A leucine on one of the target's helices sits in the middle of our binding site, with binder side chains gathered around it. The target is a bacterial DUF3143 domain-containing protein, and the binder is a 93-residue minibinder. Every structure and every effect on binding here is computed, and none has been tested by experiment.

The target sequence: MAALPPESTPLNQHSLPALEAWLQQLGAVRMDDTPCQWMLERSEWRALLLLEREDLKVIWHPGSLEAMVQCSLPYGLSRADVEAAIQAGP

The starting binder: GRARINTYEENGEIKIPALFELDNEPDFFVFADKDGVYVNIFNENIPGEYLEFDFKEGITVDDVFDRLSEFLDDEEDKEDLLEFLEEIFDRLR

Modelled complex:
Amino acid sequence: MAALPPESTPLNQHSLPALEAWLQQLGAVRMDDTPCQWMLERSEWRALLLLEREDLKVIWHPGSLEAMVQCSLPYGLSRADVEAAIQAGP
Amino acid sequence: GRARINTYEENGEIKIPALFELDNEPDFFVFADKDGVYVNIFNENIPGEYLEFDFKEGITVDDVFDRLSEFLDDEEDKEDLLEFLEEIFDRLR
Repeated sequence: MAALPPESTPLNQHSLPALEAWLQQLGAVRMDDTPCQWMLERSEWRALLLLEREDLKVIWHPGSLEAMVQCSLPYGLSRADVEAAIQAGP
Repeated sequence: GRARINTYEENGEIKIPALFELDNEPDFFVFADKDGVYVNIFNENIPGEYLEFDFKEGITVDDVFDRLSEFLDDEEDKEDLLEFLEEIFDRLR
């Protein structure tokens, strides 16, 4: 089992190292010049994950010239709900 | 503690996301811009809090420090916190 809190735990009840570990387990890579920006790649899209003031913001970039899709996920949402929203894609 | 501070521009405005991490106390995610300072307090066994400091109300670095230091017990951590906050305010000018 991962050392993370249960997946029903809201994001704002994780320590910051726990959030970073979760994002790494999800497959995201932290951007070199920012402590709060992560890139998640999938076969059909990639997503920029931004830790913002009240939300985890997700910006999906499809592999084509299609318009970007984004959503903002409040830190009070469970990790399971946030993860499902991210993985669902654009 | 560990401090990570970044600065970027969005639509010509400076944005400063910053993380202040402690071993046995809450972690602070701080976001600052021209309008204010916004703090999320992350802790594994305590419900999270969100604090908002609006510069239009004359908020100073000492006001933010006084409020956040209430979550800390260690004087060395408080000194580190003040240095962290002073750097953020310096980047805003």

That leucine is target L16. The binder lays a sheet across the site, meeting L16 with its own L19, E21, D27 and F42. Around it run the target's loops, which present N12 to S15, D33 to C36, the charged stretch E52 to E54, and Y75. We compare each design with the current lead, beginning with this starting binder.

## Design 1: F29R

With F29R, predicted binding weakens. Binder F29, on strand 4, rests against target C36, L51, E52 and Y75, while the arginine variant cannot be placed reliably on the target. A charge is probably costly in this largely nonpolar patch, even with a glutamate nearby. We keep the starting binder.

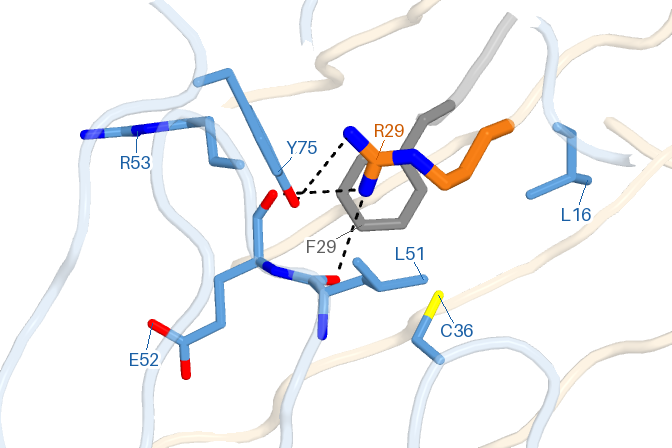
F29R, with the old side chain in gray, the new one in orange, and target residues including C36, L51, E52 and Y75 in blue. Dashes in these pictures mark polar contacts in a single prediction; the text follows the consensus of the predictions, so the two can differ.

## Design 2: N43S

The model says N43S strengthens the interface. In this binder loop, asparagine only grazes target N12, Q13 and H14. With serine, the binder's backbone makes a hydrogen bond to the backbone of N12, so the smaller side chain may help by letting the loops settle together. Binder N6 loses its contact with target T34, but this design becomes the current lead.

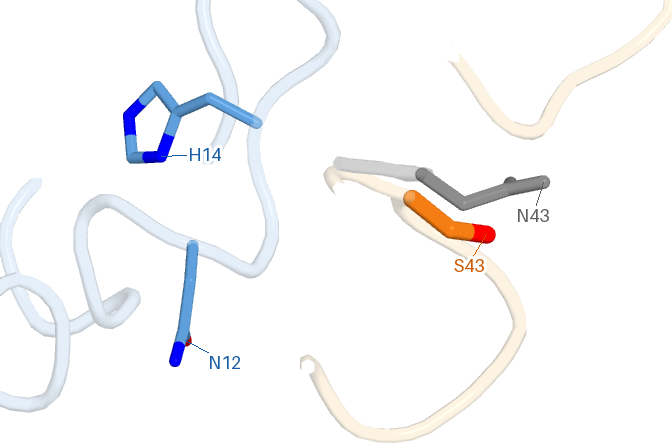
N43S beside target N12 and H14.

## Design 3: G48T

Our next entry, G48T, is a predicted step back from the current lead. The loop glycine hardly reaches target N12, whereas threonine lies against N12 and Q13. The added contact does not explain the loss; perhaps the loop needs a backbone shape that comes more easily to glycine. G48 stays.

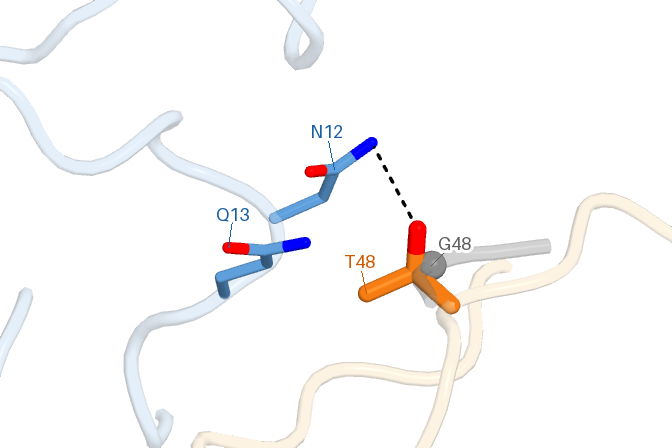
G48T near target N12 and Q13.

## Design 4: N6Y

It seems that N6Y is of little consequence for predicted binding. On strand 1, the asparagine touches target P35, and tyrosine extends over target D33 and T34 as well. Covering more of this loop apparently earns little, and we keep N6.

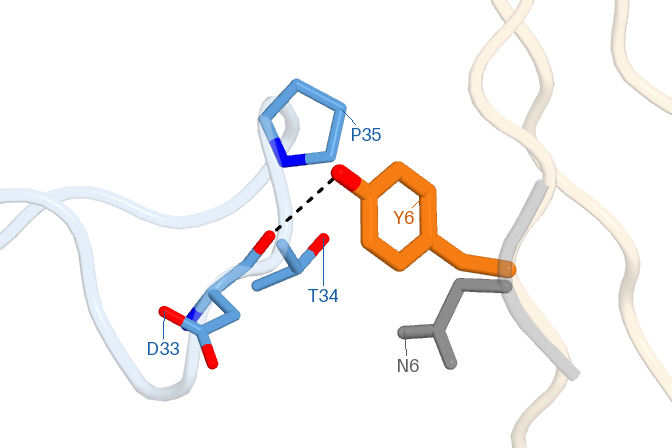
N6Y alongside target D33, T34 and P35.

## Design 5: E21R

Evaluating E21R suggests poorer predicted binding. Binder E21, on strand 3, sits close to the like charge of target E20, so reversing the charge looks attractive on paper. Yet the variant has no dependable modeled placement, which leaves us without evidence of a salt bridge or a clear cause for the loss. The lead is unchanged.

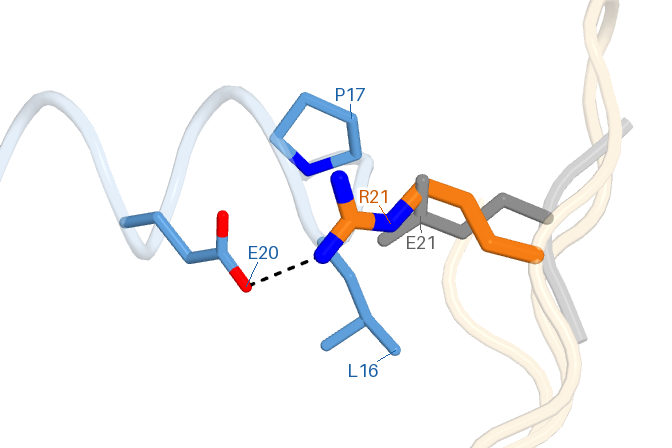
E21R with target L16, P17 and E20.

## Design 6: E21Y

For E21Y, the computed call is far better. Where glutamate brought a negative charge up to target E20, tyrosine makes a hydrogen bond to it and lies along L16, P17 and E20 of the helix. Elsewhere, binder N6 regains target T34, and binder F42 reaches target L11.

Arginine also removes the repulsion, so that alone is unlikely to be the explanation. More plausibly, the ring suits the helix's nonpolar surface while the hydroxyl suits its acid. This is now the current lead.

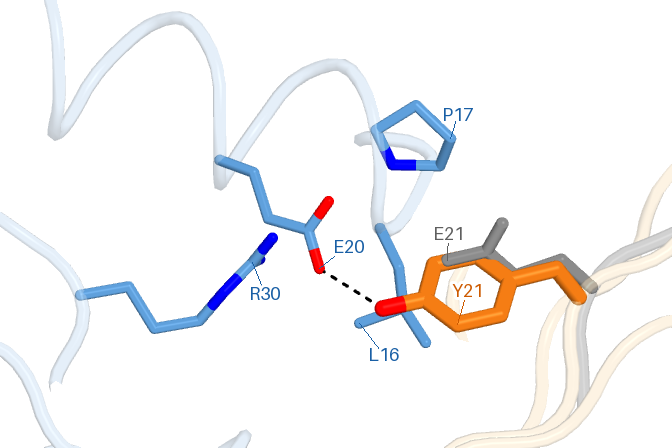
E21Y with target L16, P17, E20 and R30.

## Design 7: I5V

With I5V, predicted binding holds about steady. Neither side chain makes lasting contact with the target from this strand 1 position. A salt bridge appears between binder D33 and target R53, but brings no evident overall gain, and I5 stays.

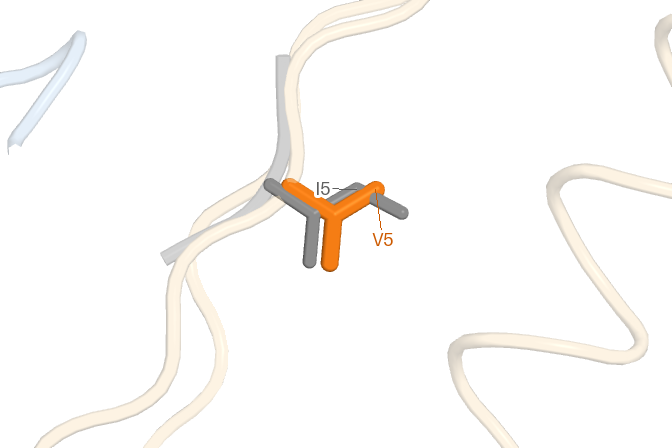
I5V, with no target residue close enough to be drawn.

## Design 8: N40E

The model says N40E greatly weakens the interface. Binder N40, on strand 5, hydrogen-bonds to the backbone of target R53 and leans on Y75. The variant's placement is uncertain, so we have only chemistry to go on: glutamate is longer, cannot donate a hydrogen bond, and would bring negative charge near target E52 and E54. We keep N40.

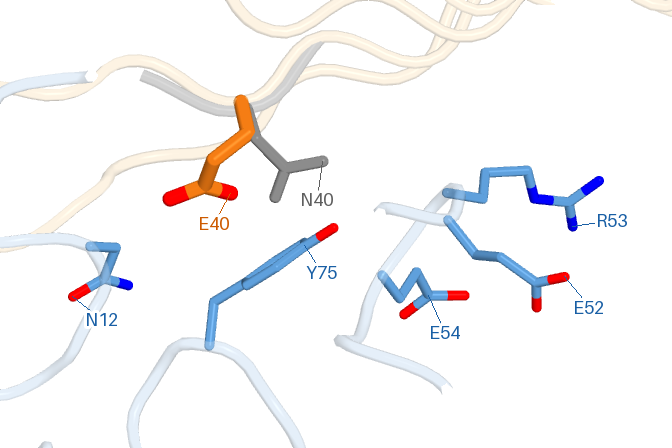
N40E laid onto the earlier design's pose, near target E52, R53, E54 and Y75.

## Design 9: L19I

The entry for L19I shows a large predicted regression. Binder L19, on strand 3, nestles among target L16, P35 and C36. Isoleucine keeps L16 and P35 but loses C36, and the backbone bond between binder S43 and target N12 also disappears. The two side chains are the same size, so the position of the branch probably matters. Leucine stays.

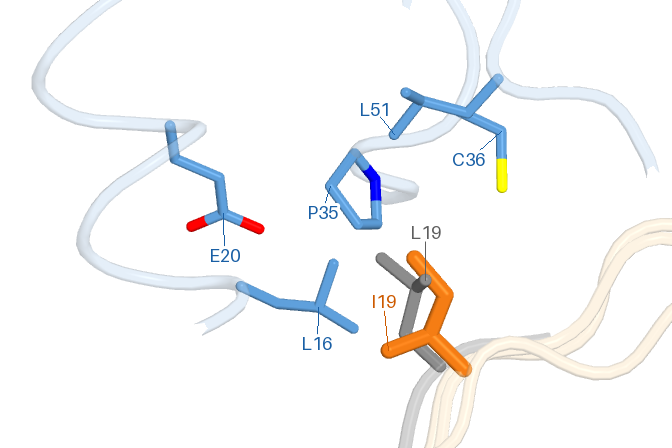
L19I among target residues including L16, P35 and C36.

## Design 10: L19Y

Placed in the current lead, L19Y seems strongly unfavorable to modeled binding. Tyrosine likewise touches target L16 and P35 and misses C36. Binder S43 loses a backbone bond that the lead makes to target H14, and binder Y50 comes away from target R53. Both replacements disturb other contacts, suggesting that leucine's shape helps seat the whole sheet. We retain it.

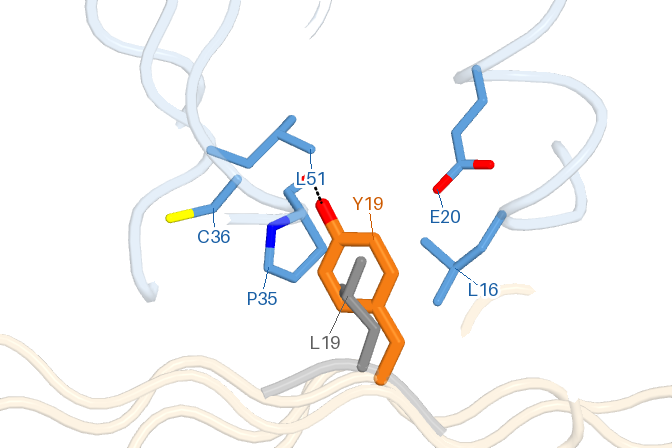
L19Y with target L16, E20, P35, C36 and L51.

## Design 11: F42M

The calculation for F42M suggests poorer binding. From strand 5, the phenylalanine spans target L11, N12, L16, L19 and Y75. Methionine keeps N12 and L16 and adds S15, but gives up the rest, and binder S43 loses its backbone bond to N12. A thin, flexible chain appears to fill this hydrophobic area less well than a ring. F42 stays.

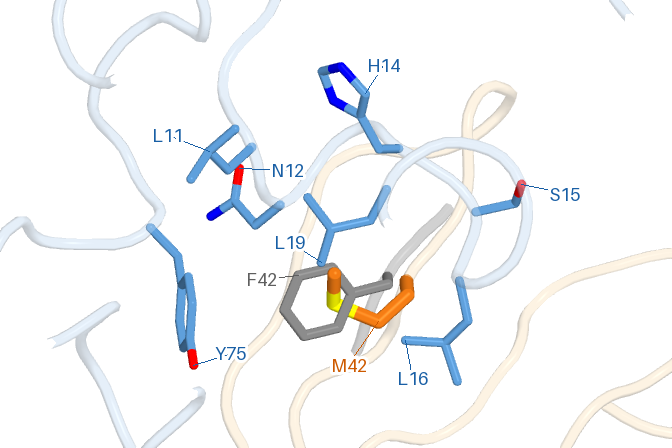
F42M among target residues including L11, N12, L16, L19 and Y75.

## Design 12: S43Y

For S43Y, the predicted verdict is far worse. The serine's backbone bonds to target N12 and H14 vanish, and tyrosine merely brushes N12 through S15. Binder P47 now touches target Q13 and binder G48 gains a backbone bond to N12, but binder N40 and F42 both lose target Y75, and F42 loses L11 too. The bulky ring probably shifts the loop at the expense of the central packing. We keep serine.

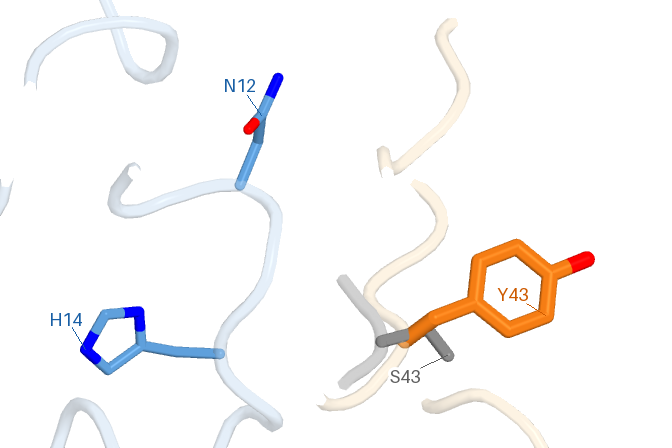
S43Y beside target N12 and H14.

## Design 13: E52R

With E52R, predicted binding improves. This is the binder's own E52, on strand 6, close to the negative charge of target E54. Arginine forms no persistent contact with the target, so the gain likely reflects relief of repulsion or a more favorable local charge. We carry this mutation forward in the current lead.

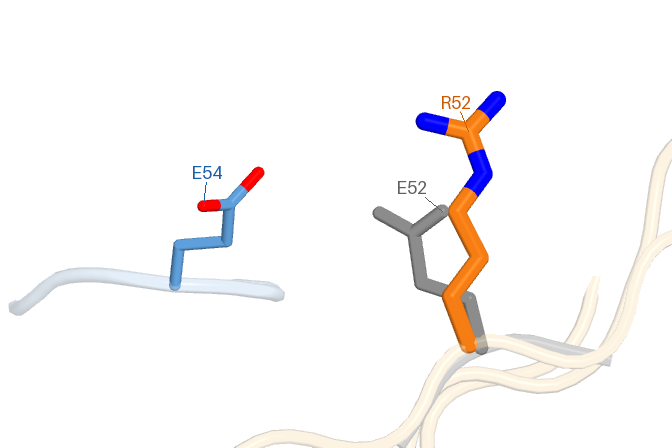
Binder mutation E52R near target E54.

## Design 14: P17S

According to the model, P17S weakens the interface. Binder P17, on strand 3, sits against target C36, while serine only skims P35 and C36. Binder E25 also loses contact with target S15. Proline's nonpolar ring, its rigidity, or both may be useful here, and it stays.

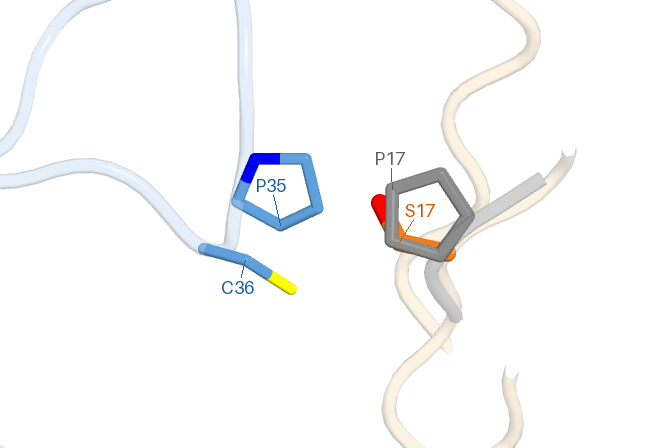
Binder mutation P17S near target P35 and C36.

## Design 15: N40M

N40M enters far below the current lead in predicted binding. Asparagine offers its hydrogen bond to the backbone of target R53 and its contact with Y75; with methionine, no trustworthy arrangement emerges. Both an acidic and a nonpolar replacement fare badly, which points to a need for the short amide. The lead keeps N40.

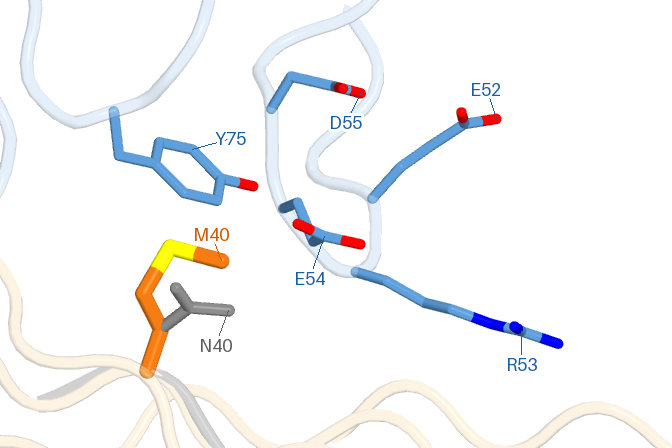
N40M laid onto the earlier design's pose, near target E52, R53, E54, D55 and Y75.

## Design 16: F29L

It seems that F29L favors predicted binding. In the current lead, F29 touches target C36, L51 and E52. Leucine meets L51 and Y75, while neighboring binder F31 picks up target E52. Unlike arginine, leucine keeps the position nonpolar, and its smaller size may let the strand fit more comfortably. This design takes the lead.

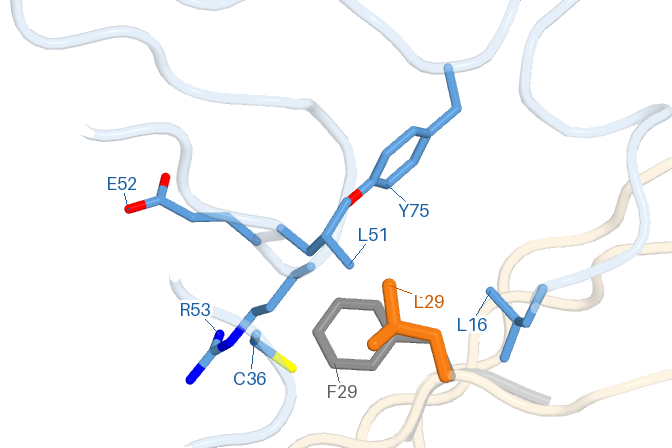
F29L among target residues including C36, L51, E52 and Y75.

## The overall picture

The best design of the series is E21Y+F29L+N43S+E52R. It is predicted to bind far better than the start, and its interface is modeled with confidence.

Its sequence: GRARINTYEENGEIKIPALFYLDNEPDFLVFADKDGVYVNIFSENIPGEYLRFDFKEGITVDDVFDRLSEFLDDEEDKEDLLEFLEEIFDRLR

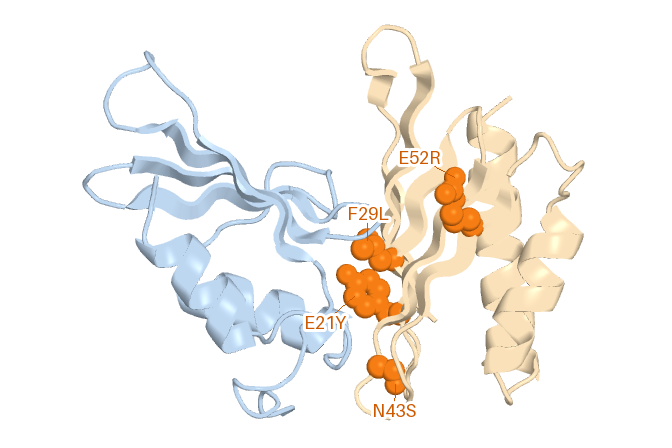
The whole final complex, with the target in pale blue, the binder in pale orange, and side chains that differ from the start as orange spheres.

So what does this target want? The predictions favor a closely fitted hydrophobic center on the binder's sheet: leucine at 19 against target L16, P35 and C36, leucine at 29 against target L51 and Y75, and phenylalanine at 42 reaching from the helix to Y75. At binder position 21 they favor tyrosine, which covers the helix and hydrogen-bonds to target E20.

Around that center, they favor small residues that allow bonds to the target's backbone, with binder N40 facing R53 and binder S43 facing N12 and H14. They also prefer keeping binder P17 and G48, and arginine over glutamate at binder position 52, near target E54. The mutations tried at binder positions 5 and 6 make little difference.

On the binder, the predictions argue against arginine at 21 or 29, isoleucine or tyrosine at 19, a longer side chain at 40, methionine at 42, and bulk at 43. Extra contact alone is no sure gain, because shape and polarity appear to have to match each patch of the target.